User: A lone phenylalanine sits among the strands at this site on a putative OstA family protein from Magnetofaba australis. How do replacements in an 89-residue minibinder fare against it?

The target: MISSDRLEMDEAKQLAVFSGRVEAVEGEMRLTARRMTVRYLPAENGRNKRELIQEIYAQGDVTLKQGDTEGNASEARYQVGQRRLEMIGKSEPASVRFGKDHVRGARIKVTLNANRQVKNVRVDGGATGGRVTMKIIPGQERAGAGDQQP

The starting binder: MSLEVRYEGYRIFVSPDPEKLILRITREGAIDMEEFLFDAGEAYRELLAKLKATDDPEEKRRALEEYLRRMREIIERQREKARRRAARQ

Reply: Every structure and outcome here is computed, not measured. The starting binder pairs its third and fourth strands with the target's first residues and lays its first helix against target M9, F18, Y40 and I53. Each variant is built on and compared with the reference, the best design so far. Replacements are always in the binder.

User: I'm tempted to drop L21A. Would that mean missing a better binder?

Reply: No, predicted binding declines. On the third strand, leucine and alanine both only graze target M9, D10 and E11, and binder D39 gains a salt bridge to target K49. These contacts don't explain the decline.

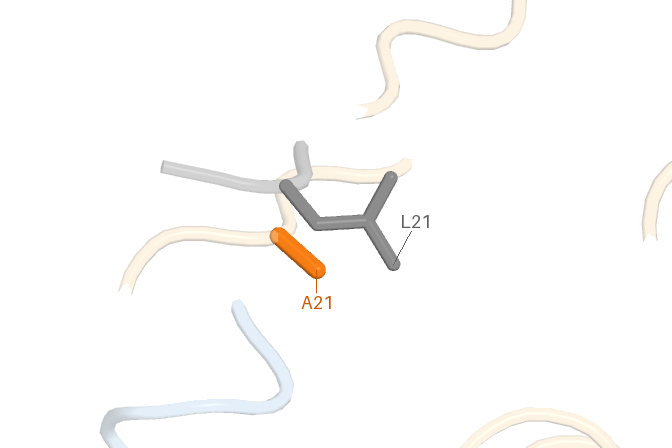
L21A, with no target residue near enough to draw; close-ups show old side chains in gray, new in orange and target residues in blue. Here and below, any dashes link polar atoms that lie close in one sampled model; the text goes by what most predictions agree on, which may be fewer bonds.

User: Predict the consequence of I31F+L37I for target engagement.

Reply: Probably far weaker engagement, with no reliable placement of the binder. Strand residue I31 packs against target I2 and F18, and helix residue L37 against target M9 and Y40. Either reshaped side chain could spoil the fit.

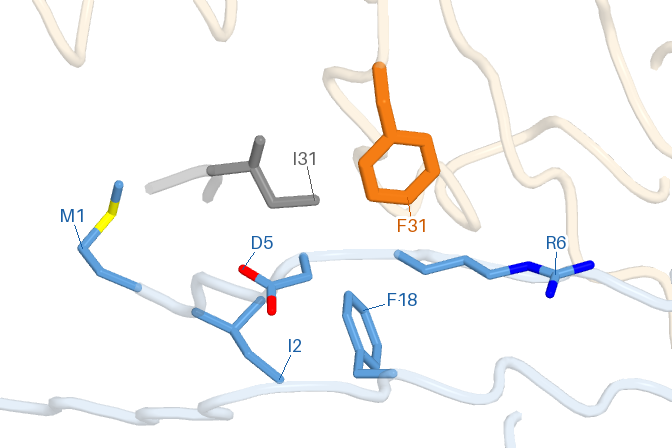
I31F overlaid on the earlier pose, near target I2 and F18.

User: In which direction does S2T shift affinity?

Reply: Neither; affinity is likely unchanged. This loop position makes no lasting target contact as serine or threonine.

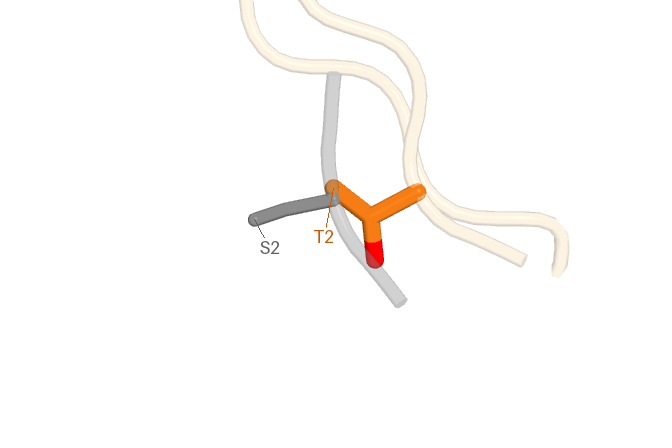
S2T, with no target residue close enough to show.

User: Would skipping L21P+R24K+Y44R cost me a better binder?

Reply: No, predicted binding falls sharply and the pose becomes uncertain. In the reference, L21 skims the target, R24 forms a salt bridge with target E8, and Y44 rests on target E11. Proline might disrupt the strand, but its effect isn't isolated.

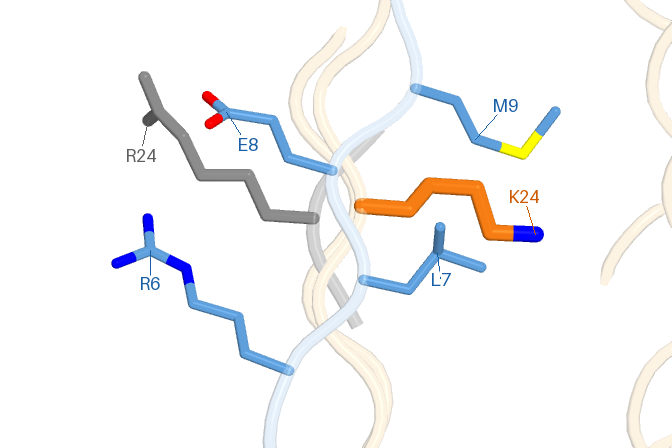
R24K superimposed on the earlier pose, beside target R6 and E8.

User: What does D32E+E34Y do to engagement?

Reply: It probably weakens it greatly; no dependable pose emerges. Loop residue D32 lies against target M1, and helix residue E34 against target I53. Larger side chains may crowd this junction, though either could be responsible.

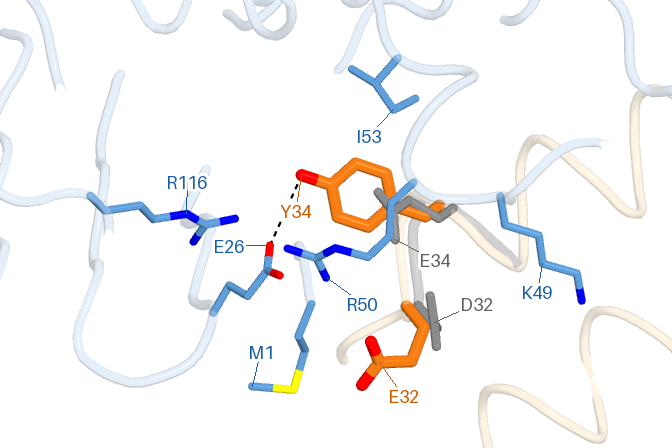
D32E and E34Y, with target M1, R50 and I53.

User: Which way does R85F move affinity?

Reply: Likely neither way. Both side chains reach target M1 from the second helix, suggesting that this contact doesn't need a charge.

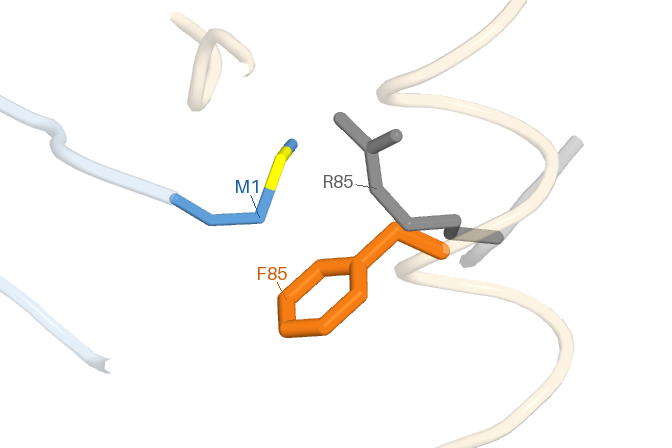
R85F beside target M1.

User: Do I miss a better binder by dropping L21A+G29V+I31V?

Reply: Yes, it is predicted to bind better and becomes the reference. On the fourth strand, G29 only brushes the target, whereas V29 makes a backbone hydrogen bond to target S4 and packs on target L7. V31 keeps the backbone bond to target I2 and the packing on F18, while A21 stays marginal. Since L21A alone fares worse, the gain plausibly involves the valines, which suit strands.

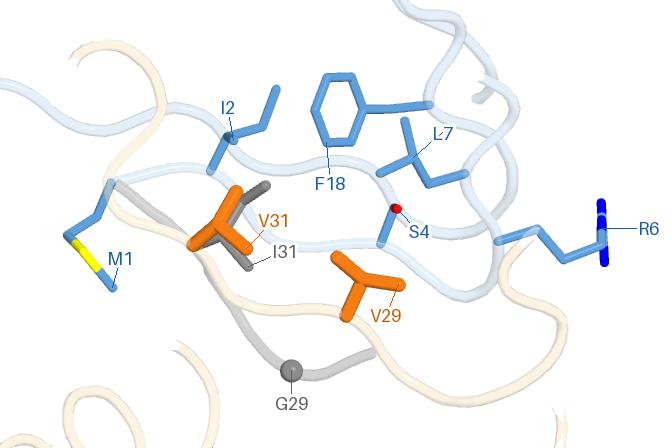
G29V and I31V near target S4, L7 and F18, with the old binder overlaid on the new pose.

User: Predict the effect of V31F+Y44F on engagement.

Reply: Probably much weaker engagement. F31 keeps the backbone bond to target I2 but loses valine's packing on target F18, and binder V29 leaves target L7. F44 still meets target E11. The ring at 31 may be too large.

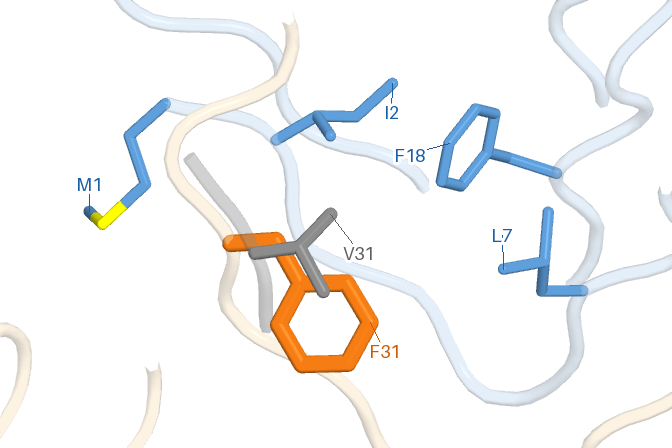
V31F among target I2, L7 and F18.

User: Where does V31E+Y44F take affinity?

Reply: Likely far downward, without a trustworthy pose. Glutamate would put a charge where valine meets target F18, which is plausibly costly, though the tyrosine near target E11 changes too.

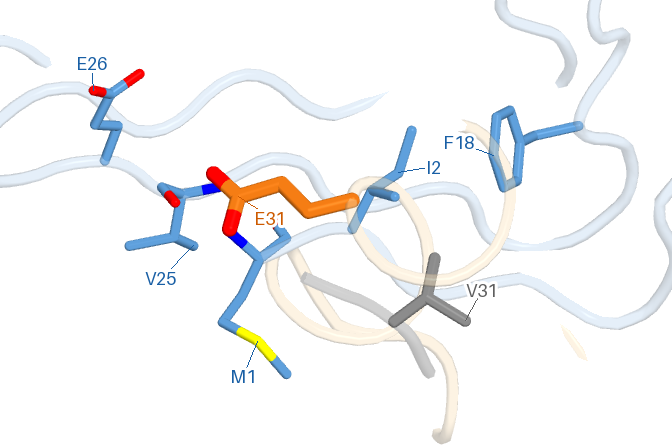
V31E placed on the earlier pose, near target I2 and F18.

User: Would leaving out Y44F alone lose a better binder?

Reply: No, predicted binding declines. Both rings pack on target E11, but binder F36 loses target M9 and binder L37 loses target I53. The hydroxyl may help seat the helix. This milder decline suggests that V31F and V31E each add harm of their own.

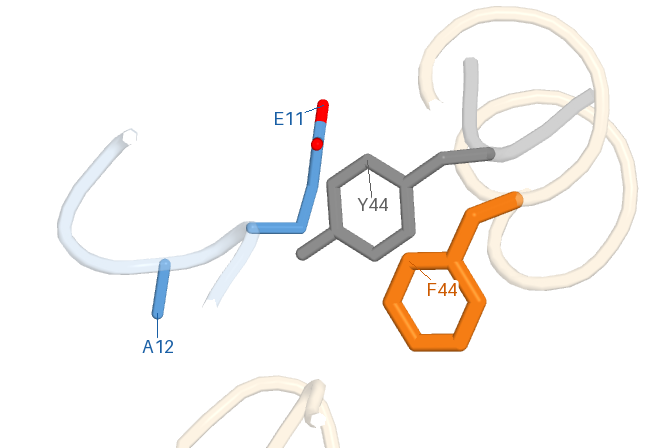
Y44F beside target E11 and A12.

User: How does R27A+V29G+F38M affect engagement?

Reply: It probably weakens it severely, leaving the placement unresolved. R27 has only glancing contacts, but V29 engages target S4 and L7, and F38 lies against target A43, K49 and L52. A more flexible strand or the missing ring could each matter.

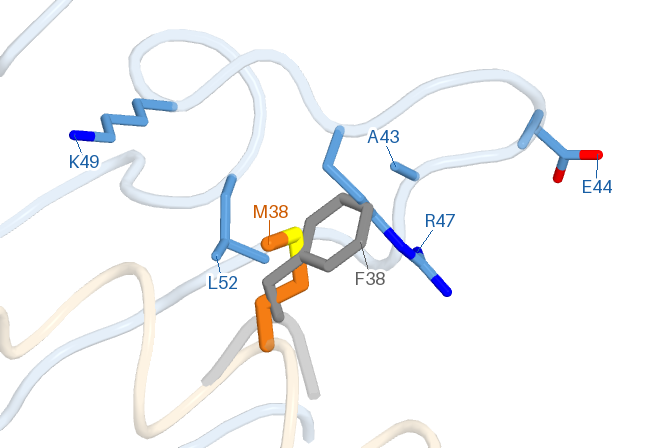
F38M with target A43, K49 and L52.

User: Predict the direction of affinity for A21W+V29T+R85Q.

Reply: Downward; affinity likely drops. W21 hardly reaches the target, like alanine, and Q85 retreats from target M1. T29 keeps the backbone bond to target S4 but loses valine's packing on target L7. Its polarity is one possible cause.

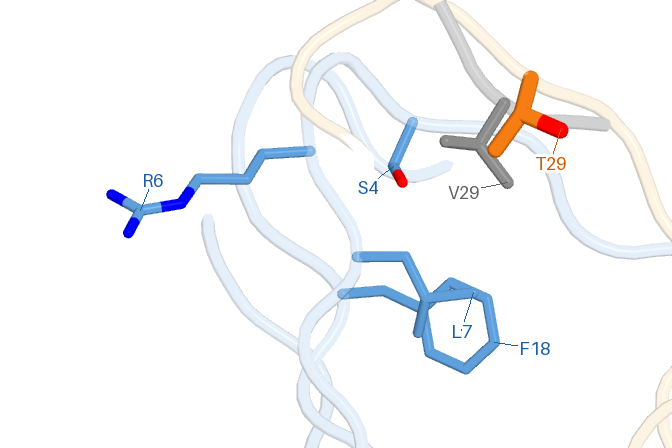
V29T near target S4 and L7.

User: I'm tempted to cut R27K+V29D+F38Y. Would I miss a better binder?

Reply: No, modelled binding weakens and the pose shifts. Strand pairing slides by two residues: binder L23 moves from target M9 to E11, and binder I25 from target L7 to M9. K27 now bonds to target L7, and D29 to target D5 instead of S4, while Y38 keeps phenylalanine's neighbors. Aspartate may disfavor the original alignment, but it isn't tested alone.

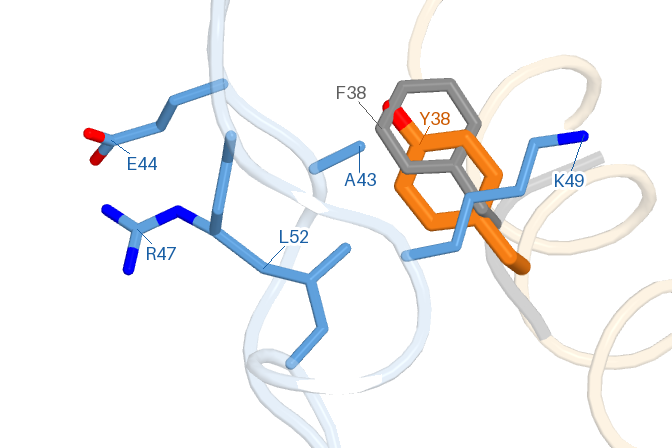
F38Y alongside target A43, K49 and L52.

User: What is the consequence of E28P+A40R for engagement?

Reply: Probably stronger engagement, making this the reference. Helix residue A40 scarcely reaches the target, whereas R40 packs on target M9, forms a salt bridge with target E11 and hydrogen-bonds to target Y40. Arginine's long stem and charged tip suit that mixed surface. P28, like glutamate, just skims target S4 and D5, but may stiffen the loop, so the credit can't be divided. Binder A21 also gains a backbone bond to target E11, while binder V29 and F36 stop packing on target L7.

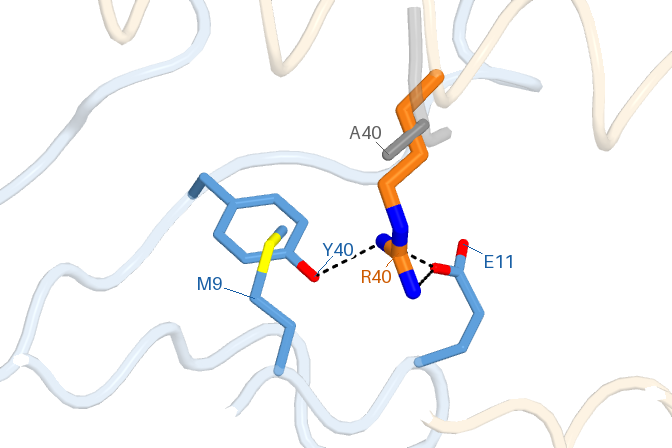
A40R with target M9, E11 and Y40.

User: Which way does V29Y+R40V push affinity?

Reply: Likely steeply downward. V40 keeps target M9 but loses arginine's polar links. Y29 trades the backbone bond to target S4 for packing on target M1, and binder V31 loses its bond to target I2. Both regions suffer, so neither replacement takes sole blame.

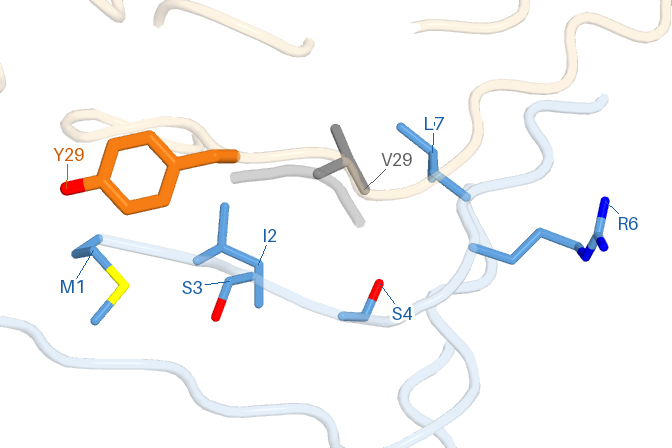
V29Y near target M1, S4 and L7.

User: If I drop R24Y, do I miss a better binder?

Reply: Yes, it is predicted to bind far better and becomes the reference. Arginine's salt bridge with target E8 gives way to tyrosine packing against that residue. Tyrosine suits strands and may cover the glutamate's stem well. It also removes a positive charge that lies near target R6 in the starting design, which may help.

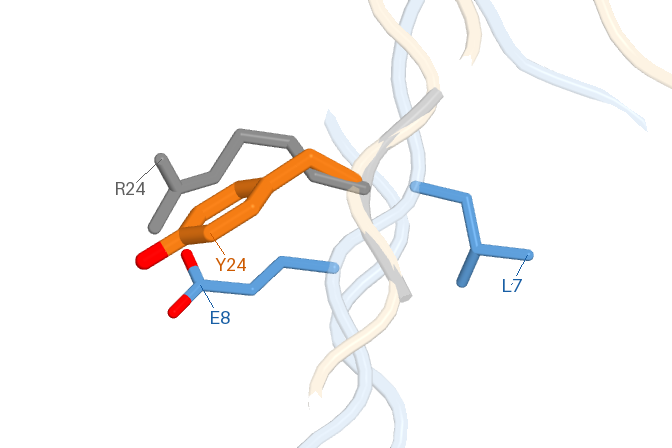
R24Y beside target L7 and E8.

User: Predict what M33I+E42M does to engagement.

Reply: Probably little or nothing, so the reference stays. In the first helix, I33 keeps methionine's contacts with target I2, F18 and I53 but loses V38. M42 packs on target A43 and E44, where glutamate only grazes A43. Gains and losses may cancel.

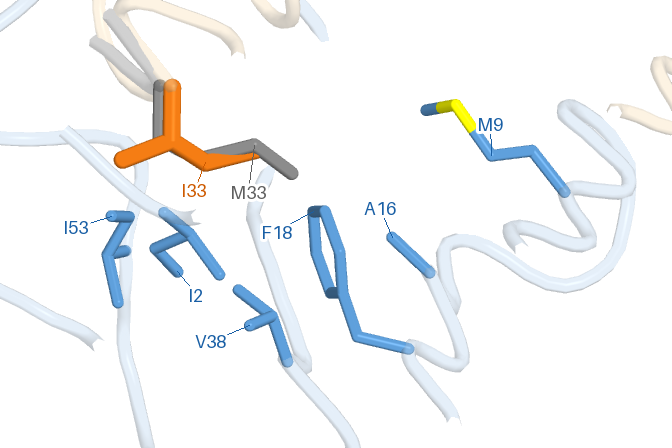
M33I among target I2, F18, V38 and I53.

User: In which direction does F36Y shift affinity?

Reply: Downward; affinity likely plunges. Both rings touch target M9 from the first helix, but binder V31 loses target F18, and binder M33 loses target V38 and I53. The added hydroxyl may fit poorly in these nonpolar surroundings and unsettle neighboring packing.

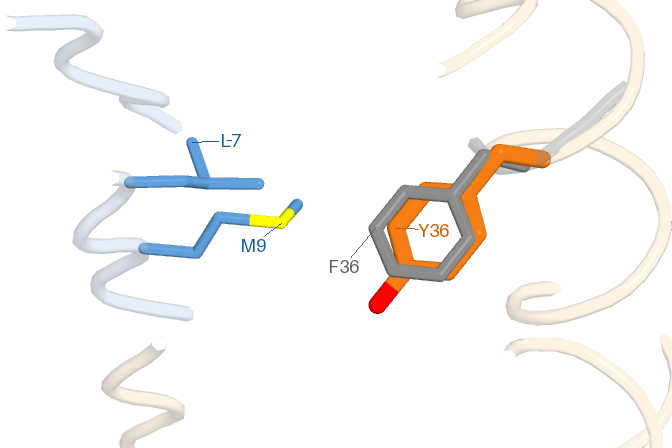
F36Y next to target L7 and M9.

User: Would setting aside V31H mean missing a better binder?

Reply: No, predicted binding drops sharply. H31 loses the packing on target F18, and its backbone bonds to target M1 instead of I2. Binder V29 also loses its bond to target S4. Together with the phenylalanine and glutamate variants, this suggests that position 31 needs a compact, nonpolar side chain.

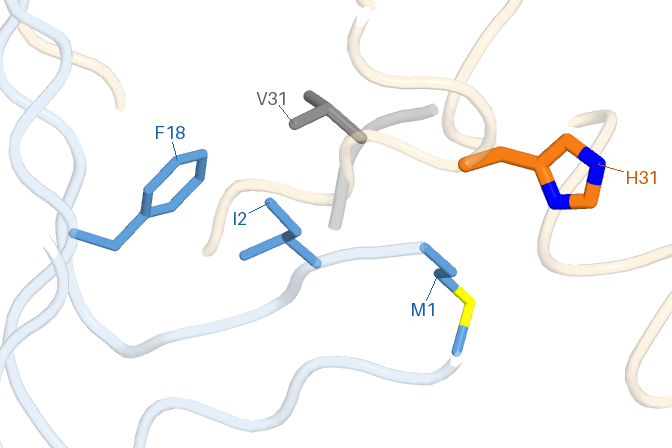
V31H near target M1, I2 and F18.

User: Which design comes out best overall?

Reply: The one carrying L21A+R24Y+E28P+G29V+I31V+A40R. It is predicted to bind far better than the start, with a confidently modelled interface.

Its sequence: MSLEVRYEGYRIFVSPDPEKAILYITRPVAVDMEEFLFDRGEAYRELLAKLKATDDPEEKRRALEEYLRRMREIIERQREKARRRAARQ

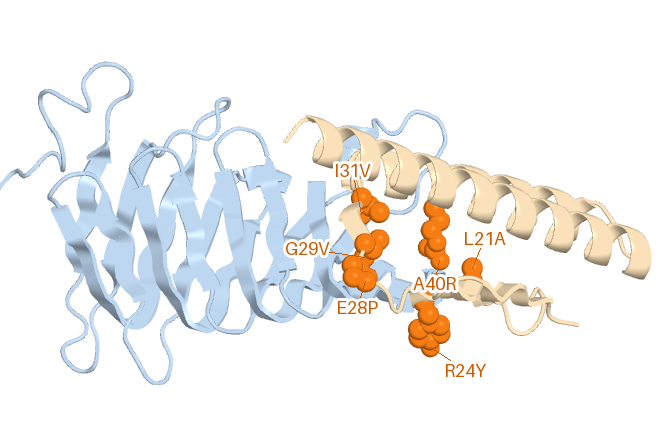
The final complex, with the target pale blue, the binder pale orange and side chains that differ from the start as orange spheres.

User: What does this target want from a binder?

Reply: The predictions favor backbone pairing along the target's first residues: binder A21, L23, I25, R27, V29 and V31 with target E11, M9, L7, D5, S4 and I2, respectively. Beside that pairing they favor nonpolar packing, with binder V31 and M33 on target F18, L23 and F36 on target M9, and L37 and F38 on target L52.

For the more polar surface, they favor tyrosine at binder 24 over target E8, and tyrosine at 44 against target E11. Arginine at 40 and valine at 29 also look suitable, though each arrives with other replacements. Binder positions 2 and 85 appear tolerant.

They disfavor rings or charge at 31, adding a hydroxyl at 36 and removing one at 44. Combinations that place polar or bulky residues at 29, or shift the strand pairing, also bring weaker predicted binding.